User: What surface does this antibody Fv cover on its target, a DUF465 domain-containing protein from Bradyrhizobium?

Target: MDLNLRGELEALMTEIKKRQRHIEDQAFLISVLERDGHNTLEQQAALKLERKQLTLQMERQTNLLQNARV

Starting design: VH: QVQLVQSGAEVKKPGSSVKVSCKASGYTFNDYAISWVRQAPGQGLEWMGRINLEYDTTNYAQKFQGRVTITADKSTSTAYMELSSLRSEDTAVYYCARGLRRSGFGPGMDYWGQGTTVTVSS VL: QSVLTQPPSASGTPGQRVTISCSGSSSNIVFVLLNWYQQLPGTAPKLLIYDVNKRPRGVPDRFSGSKSGTSASLAISGLQSEDEADYYCAALGASNYSLVFGGGIKLTVL

Backbone model:
């Protein structure tokens, strides 16, 4: 595996883990806000954008791994 | 153990800026958020903002938006708070504090720095 | 805007149980994550209670927290002279996740 490709894959994996943790914390915060009787529409929209970004990062990871096998 | 050590007292003129440091030790710096809280003489606690080191994000109290900048140097485990356009009302003790658990989650702050006195006088 | 209101002072005698209150606007405060801090004169604040009723390690069980609606309470049983301090409630602002402190309450032990 190319050293630059390995470095890129490691950085992307770190960013994915950070985003997964952020998504978990945002989802929990939404549940707390709802239990406390607050409107959460703005927070749910932000969470949807975070999930979309995670999907894009995971697709990039898959593409990089497939290229490394070739 | 967990320790937050802040820079020393500062005397500043109105209109200038101050940058206070907060060096962390005894834990994994990147796993916890750092908040900045100030207290004017004889007054209550006032939250200024927070840096989340796990997510690389900042949040500022609306009162300080545009005047405060919170940063960190992960290689030295040090957080910084810079307050610009200083006024006499900014005379206070400034504290850094570590988030209790999970970066950016919950308002708890379980370890505090010793405080930095900033005096703004003409 | 987001405000946590505490009475300015309270008092008790050694051995008594004292209850300190904190109330807020229901629209902007997340009460299920409310904290309590103790500040002894000339020192940094200390976390006493987090998430309404949980004690960090090292905080004695004579300190307890509760909530009802948009009001929270800190109870101190077996009051001691070293409990004379300022007490602050703090919670998350619902709209921007900022921290909001109450104005603080000075507890005097007579």
């Amino acid at each position: 595996m190319d050293l630059n490709l390995r470095g890129e894959l490691e950085a992307l994996m770190t960013e994915i883990k950070k985003r997964q943790r952020h998504i978990e914390d945002q989802a929990f915060l939404i549940s707390v806000l709802e239990r406390d009787g607050h409107n959460t529409l703005e927070q749910q929209a932000a969470l949807k954008l975070e999930r979309k970004q995670l999907t894009l990062q995971m697709e990039r990871q898959t593409n990089l791994l497939q290229n490394a096998r070739v | 153990q967990v320790q937050l050590v802040q820079s020393g007292a500062e005397v500043k003129k109105p209109g200038s800026s101050v940058k206070v440091s907060c060096k962390a030790s005894g834990y994994t710096f990147n796993d916890y958020a750092i908040s900045w809280v100030r207290q004017a003489p004889g007054q209550g606690l006032e939250w200024m903002g927070r840096i989340n080191l796990e997510y690389d994000t900042t949040n500022y109290a609306q009162k300080f938006q545009g005047r405060v900048t919170i940063t960190a140097d992960k290689s030295t485990s040090t957080a910084y708070m810079e307050l610009s356009s200083l006024r006499s009302e900014d005379t206070a003790v400034y504290y850094c504090a570590r988030g209790l658990r999970r970066s950016g989650f919950g308002p708890g702050m379980d370890y505090w720095g010793q405080g930095t006195t900033v005096t703004v006088s003409s | 805007q987001s405000v946590l209101t505490q009475p300015p002072s309270a008092s008790g005698t050694p051995g008594q149980r004292v209850t300190i209150s904190c109330s807020g606007s229901s629209s902007n405060i997340v009460f299920v994550l409310l904290n309590w801090y103790q500040q002894l004169p000339g020192t940094a604040p200390k976390l006493l209670i987090y998430d309404v009723n949980k004690r960090p390690r090292g905080v004695p069980d004579r300190f307890s927290g509760s909530k009802s609606g948009t009001s929270a309470s800190l109870a101190i049983s077996g009051l001691q002279s070293e409990d004379e301090a300022d007490y602050y409630c703090a919670a998350l602002g619902a709209s921007n996740y900022s921290l909001v402190f109450g104005g603080g309450i000075k507890l005097t032990v007579l």

Reply: The modelled site spans two helical stretches and the loop between them, mixing charged, polar and hydrophobic side chains. All structures and changes in binding here are computed predictions, not laboratory measurements. H: and L: mark the binder's heavy and light chains, target residues have no prefix, and numbering is sequential along each chain. Each round is compared with the incumbent, the best design so far.

User: What does L:Y97->R in CDR-L3 do?

Reply: The starting design has no reliable pose, so the tyrosine has no assignable partners. The mutation scores below the start and is dropped. The arginine variant cannot be placed reliably either, leaving the result unexplained.

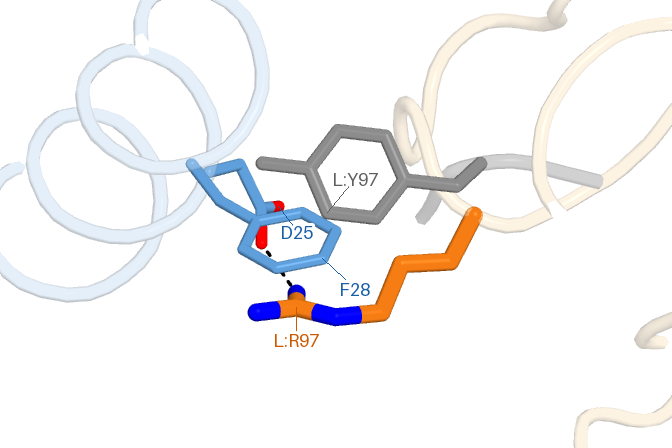
L:Y97->R is shown near D25 and F28, with the old side chain gray, the new one orange and target residues blue. Throughout, dashed lines are the polar contacts of just the one model drawn; the text counts only contacts that most of the models share.

User: And L:F31->I in CDR-L1?

Reply: The phenylalanine's partners are likewise unknown. This scores above the start and becomes the incumbent. A pose emerges in which L:I31 rests against D36 and makes a backbone hydrogen bond with it. The smaller side chain may let the loop settle closer.

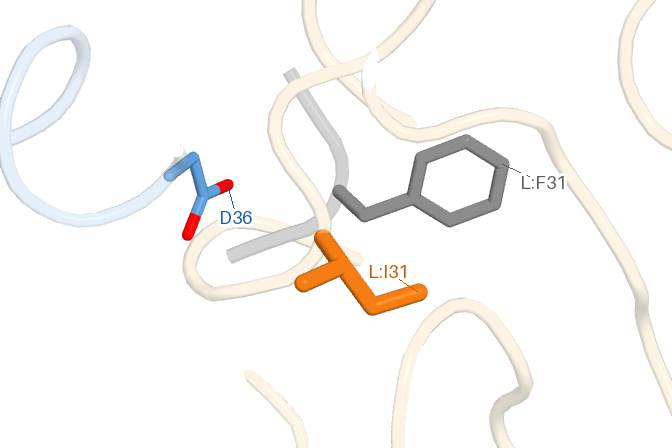
L:F31->I is shown beside D36.

User: How about H:D56->Q/L:A94->N?

Reply: H:D56 in CDR-H2 forms a salt bridge with K18, and L:A94 in CDR-L3 lies against H38. The pair scores far below the incumbent, and the pose becomes uncertain. Removing the charge or crowding H38 could be responsible.

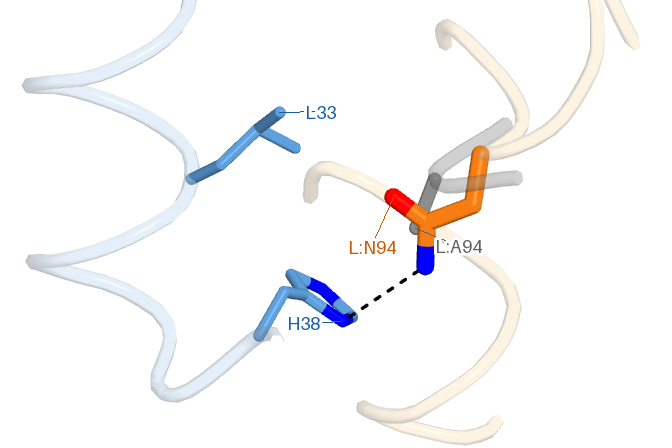
L:A94->N is shown with L33 and H38.

User: What happens with H:D110->A/L:V30->Y?

Reply: H:D110 in CDR-H3 has no consistent target contact, while L:V30 in CDR-L1 touches V32. Scoring far above the incumbent, both mutations are carried forward. The pose shifts: L:Y30 nestles against L33, H38 and Q43, hydrogen bonding to Q43 and the N39 backbone. H:F105 gains contact with Q26, though L:I29 and L:I31 lose their backbone hydrogen bonds. Tyrosine's ring and hydroxyl seem to suit this partly polar patch, but the alanine may also contribute.

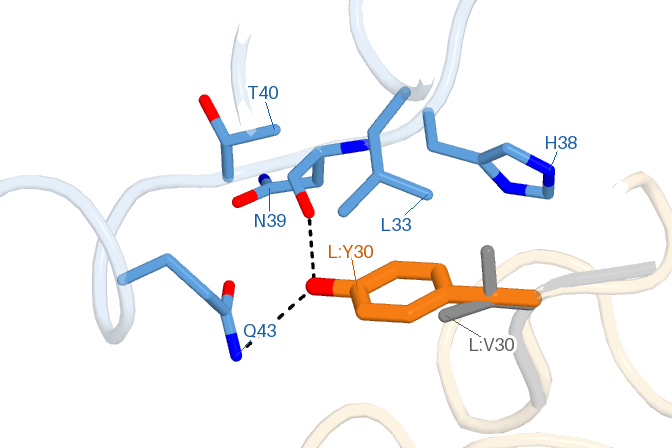
L:V30->Y is shown among L33, H38, N39, T40 and Q43.

User: And L:Y30->V/L:G93->D?

Reply: L:Y30 holds the contacts just described, and L:G93 in CDR-L3 has no regular partner. The result scores below the incumbent. Valine only grazes V32, L33, D36 and H38, the aspartate finds no lasting contact, and framework residue L:K67 loses its salt bridge with D36. Losing the tyrosine is a plausible cause, though not isolated here.

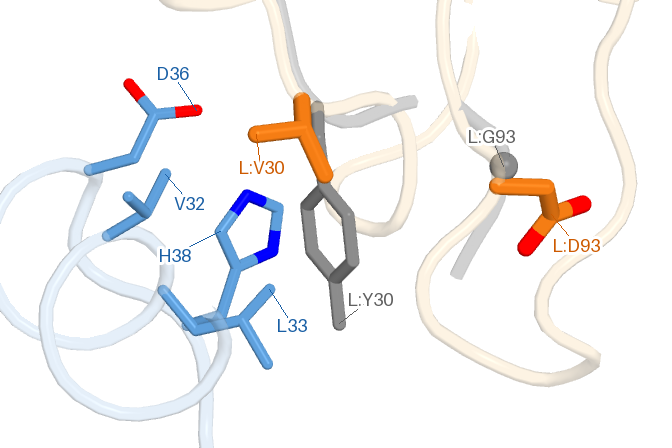
L:Y30->V/L:G93->D is shown with V32, L33, D36 and H38.

User: What about H:N52->T/L:L92->M/L:L99->I?

Reply: Only L:L92 in CDR-L3 consistently touches the target, at L29; H:N52 in CDR-H2 and L:L99 in CDR-L3 do not. The trio scores above the incumbent and replaces it. Methionine keeps the L29 contact, and L:S95 gains a hydrogen bond to E42. The loops may be subtly reshaped, but no single mutation can take the credit.

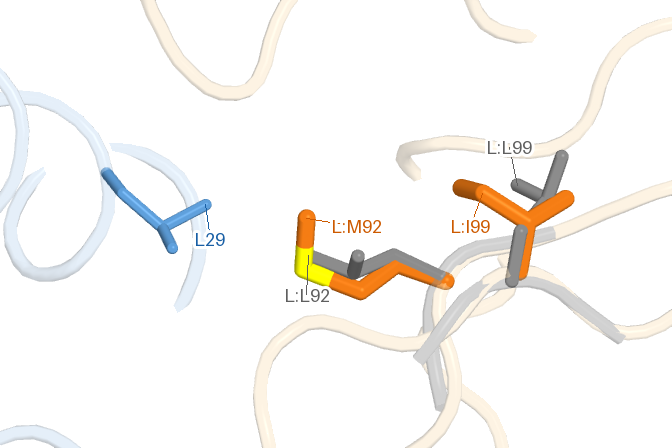
L:L92->M/L:L99->I is shown with L29.

User: How does H:S103->K in CDR-H3 fare?

Reply: The serine just brushes D25. With lysine, the design scores far below the incumbent. H:K103 forms a salt bridge with D25, but the bond between L:S95 and E42 disappears. Accommodating a long side chain here may disturb the interface more than the charge pair repays.

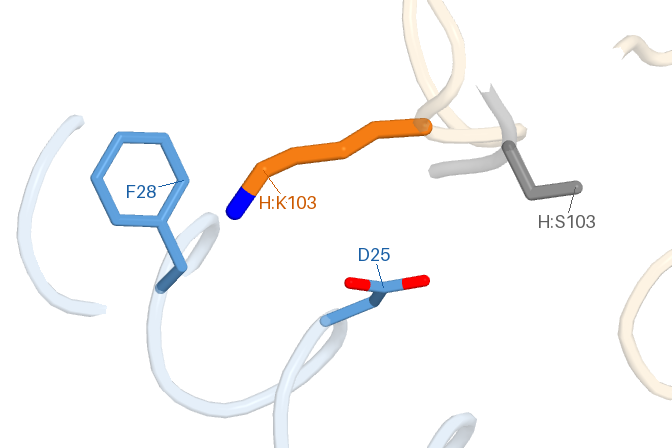
H:S103->K is shown near D25 and F28.

User: And H:S103->Y/H:F105->Q/L:A94->Y?

Reply: H:S103 skims D25, H:F105 lies across H22, D25, Q26 and L29, and L:A94 now makes a backbone hydrogen bond with Q43. Together they score far below the incumbent. Neither new CDR-H3 residue holds a contact, and hydrogen bonds from H:G104 to D25 and L:Y97 to Q26 vanish. L:Y94 keeps its bond and reaches N39. Losing the phenylalanine's broad packing probably matters, as may bulk at H:103.

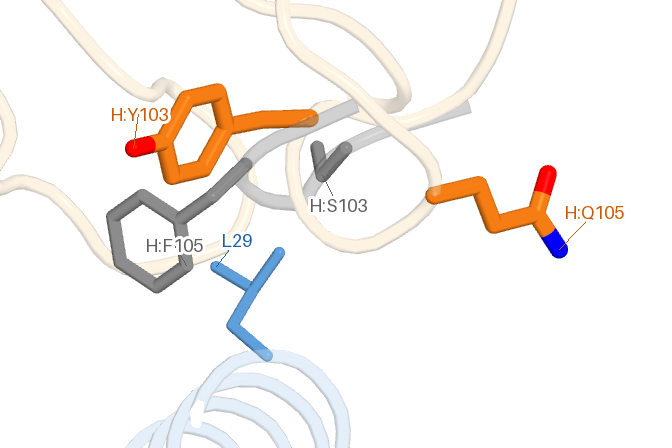
H:S103->Y/H:F105->Q is shown with L29.

User: What does L:Y30->S do?

Reply: The tyrosine engages L33, H38, N39 and Q43. Serine scores below it. L:S30 instead touches and hydrogen bonds to D36, and its neighbors regain backbone bonds, while L:V32 leaves H38 and L:K67 loses its salt bridge. This lone mutation suggests that a small polar group cannot replace the tyrosine's reach and packing.

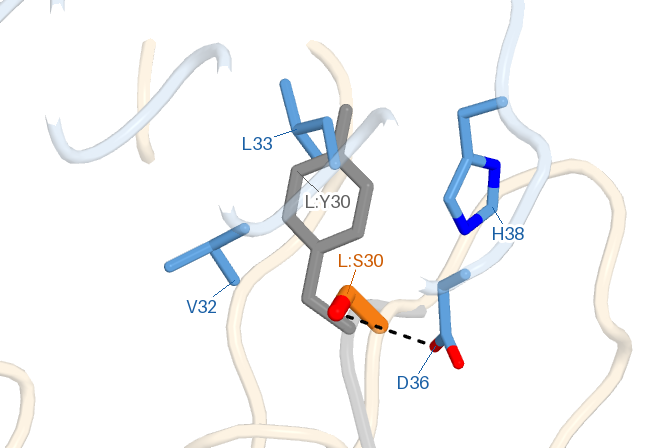
L:Y30->S is shown with V32, L33, D36 and H38.

User: How about H:S103->G/L:S26->N?

Reply: These serines make glancing contacts, H:S103 with D25 and L:S26 in CDR-L1 with H38. The variant scores about level with the incumbent, which stays. Glycine still brushes D25, asparagine has no stable partner, and L:S95 loses its E42 bond. Neither mutated serine seems essential, and losing that bond need not be costly.

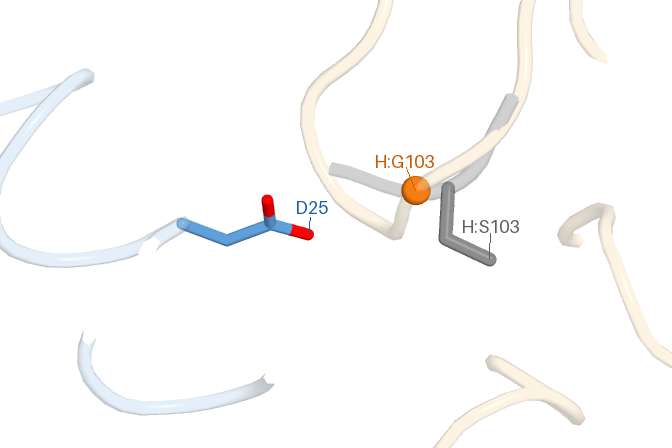
H:S103->G is shown beside D25.

User: And L:Y30->F/L:N96->L/L:Y97->V?

Reply: L:Y30 occupies its usual patch, L:N96 has a backbone hydrogen bond with E42, and L:Y97 bonds to Q26 while touching L29 and Q43. This combination scores below the incumbent. Phenylalanine preserves the packing but lacks the hydrogen bonds. Leucine meets L29, L33 and Q43, whereas valine holds no contact. Either tyrosine's loss could explain the drop, and the leucine's effect cannot be separated.

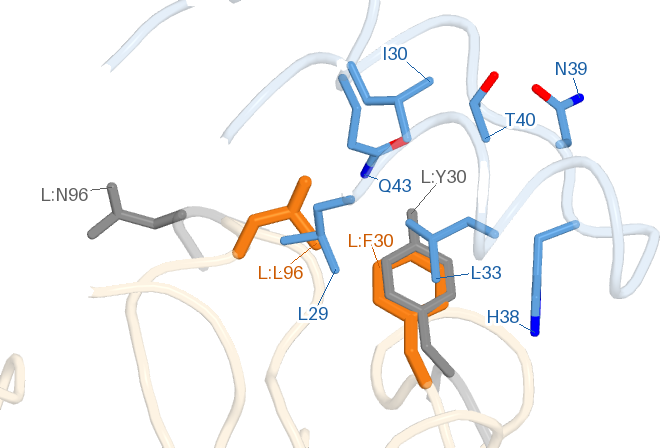
L:Y30->F/L:N96->L is shown with surrounding residues including L29, L33, H38 and Q43.

User: What happens with L:S95->D?

Reply: This CDR-L3 serine hydrogen bonds to E42. Aspartate scores far below it, and no dependable pose remains. Repulsion between the new carboxylate and E42 is the likely reason.

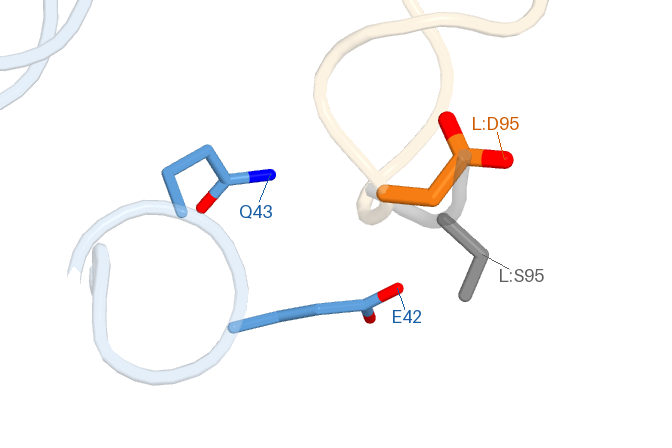
L:S95->D is overlaid on the earlier pose beside E42 and Q43.

User: What about H:Y55->N/H:G104->K/L:Y30->S?

Reply: H:Y55 in CDR-H2 lies against K18, R21, H22 and D25, hydrogen bonding to D25. H:G104 has a backbone bond with D25, and L:Y30 engages the patch around H38. The design scores far below the incumbent and cannot be placed with confidence. Removing aromatic packing at both ends of the site may be responsible, and lysine may add crowding.

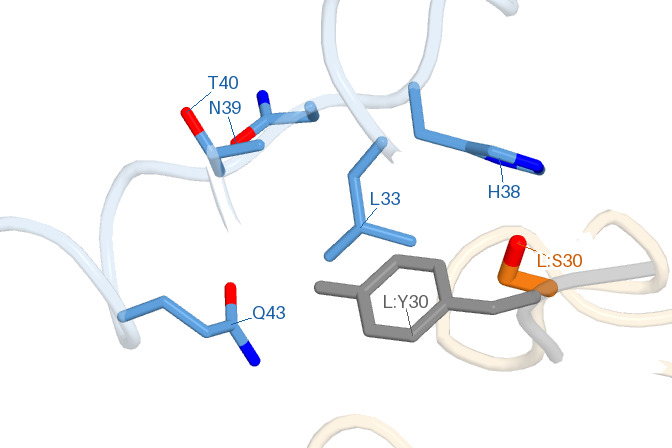
L:Y30->S is overlaid on the earlier pose among L33, H38, N39, T40 and Q43.

User: And H:Y55->N/L:Y30->T?

Reply: The same tyrosines cover the patches around D25 and H38. This pair also scores far below the incumbent, again without a trustworthy pose. Replacing both is thus enough for a large predicted loss with H:G104 intact, though their separate shares are unknown.

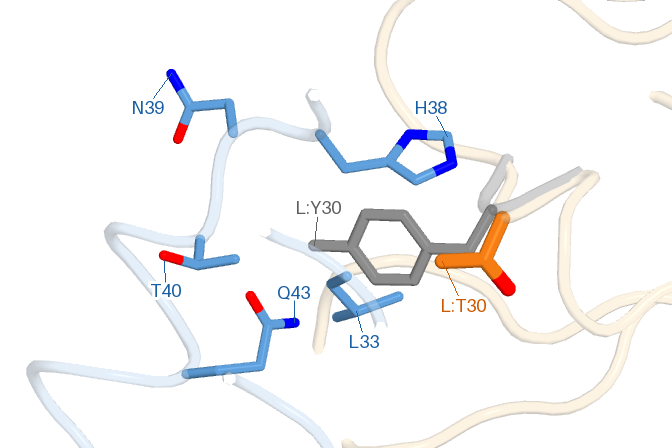
L:Y30->T is overlaid on the earlier pose near L33, H38, N39, T40 and Q43.

User: How does H:E54->K/H:D56->E/H:G104->H fare?

Reply: H:E54 forms a salt bridge with R21 while sitting near the like-charged D25, H:D56 pairs with K18, and H:G104 bonds to D25. The mutations score far below the incumbent. The pose shifts, pairing H:K54 with E24 and H:E56 with K17, while histidine only grazes D25. H:Y55 moves to Q20 and E24, losing K18, H22 and its D25 bond. The altered charges may draw CDR-H2 into a less favorable position.

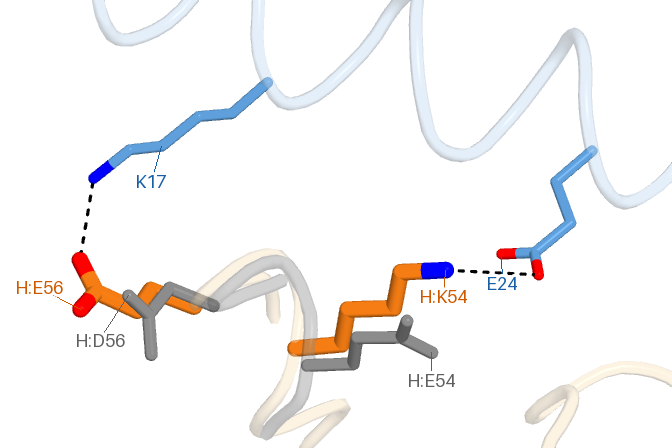
H:E54->K/H:D56->E is shown with K17 and E24.

User: And L:N96->R?

Reply: The asparagine makes a backbone hydrogen bond with E42. Arginine scores about even with it and is not adopted. The bond persists, probably because it depends little on the side chain.

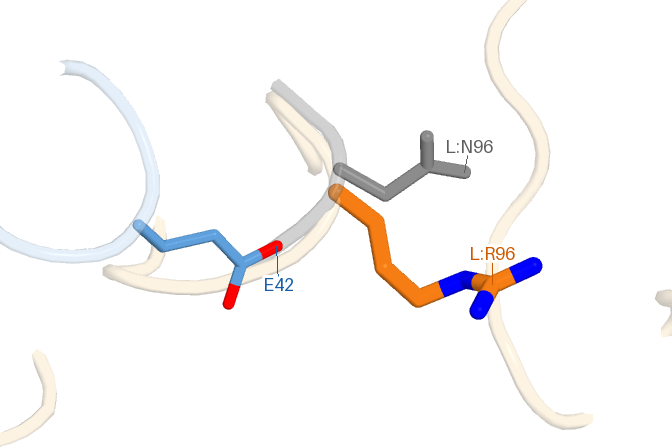
L:N96->R is shown beside E42.

User: Which design is best overall?

Reply: The incumbent from round six, carrying H:N52->T/H:D110->A/L:V30->Y/L:F31->I/L:L92->M/L:L99->I. It scores far above the start, with a moderately confident predicted interface.

Final design: VH: QVQLVQSGAEVKKPGSSVKVSCKASGYTFNDYAISWVRQAPGQGLEWMGRITLEYDTTNYAQKFQGRVTITADKSTSTAYMELSSLRSEDTAVYYCARGLRRSGFGPGMAYWGQGTTVTVSS VL: QSVLTQPPSASGTPGQRVTISCSGSSSNIYIVLLNWYQQLPGTAPKLLIYDVNKRPRGVPDRFSGSKSGTSASLAISGLQSEDEADYYCAAMGASNYSIVFGGGIKLTVL

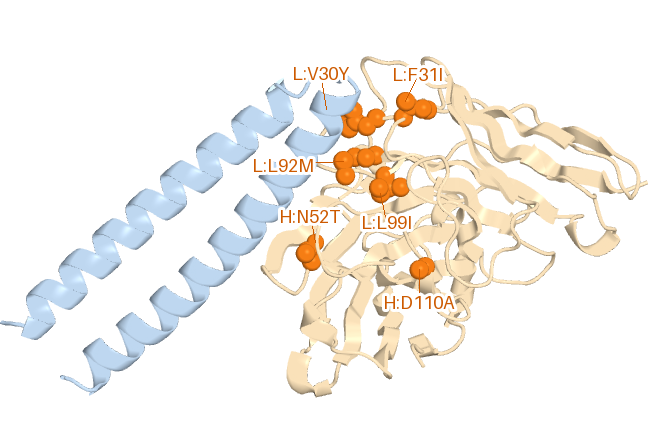
The whole complex is shown with the target pale blue, the binder pale orange and side chains differing from the start as orange spheres.

User: What does this target want from a binder?

Reply: The predictions favor aromatic side chains spread across the site. Tyrosine at L:30 combines packing on L33 and H38 with hydrogen bonds to N39 and Q43. H:Y55 and H:F105 cover the helix around H22 and D25, and L:Y97 spans Q26, L29 and Q43, although support for these three comes mostly from combined mutations.

Around them, the models favor acidic H:E54 and H:D56 facing R21 and K18, basic L:K67 facing D36, a hydrophobic residue at L:92 against L29, and isoleucine over phenylalanine at L:31. Small residues seem to suit H:103 and H:104, while L:96 tolerates arginine.

The predictions disfavor an acid at L:95 beside E42, bulk at H:103, and shrinking the aromatic contacts. A new salt bridge alone is no assurance of better predicted binding.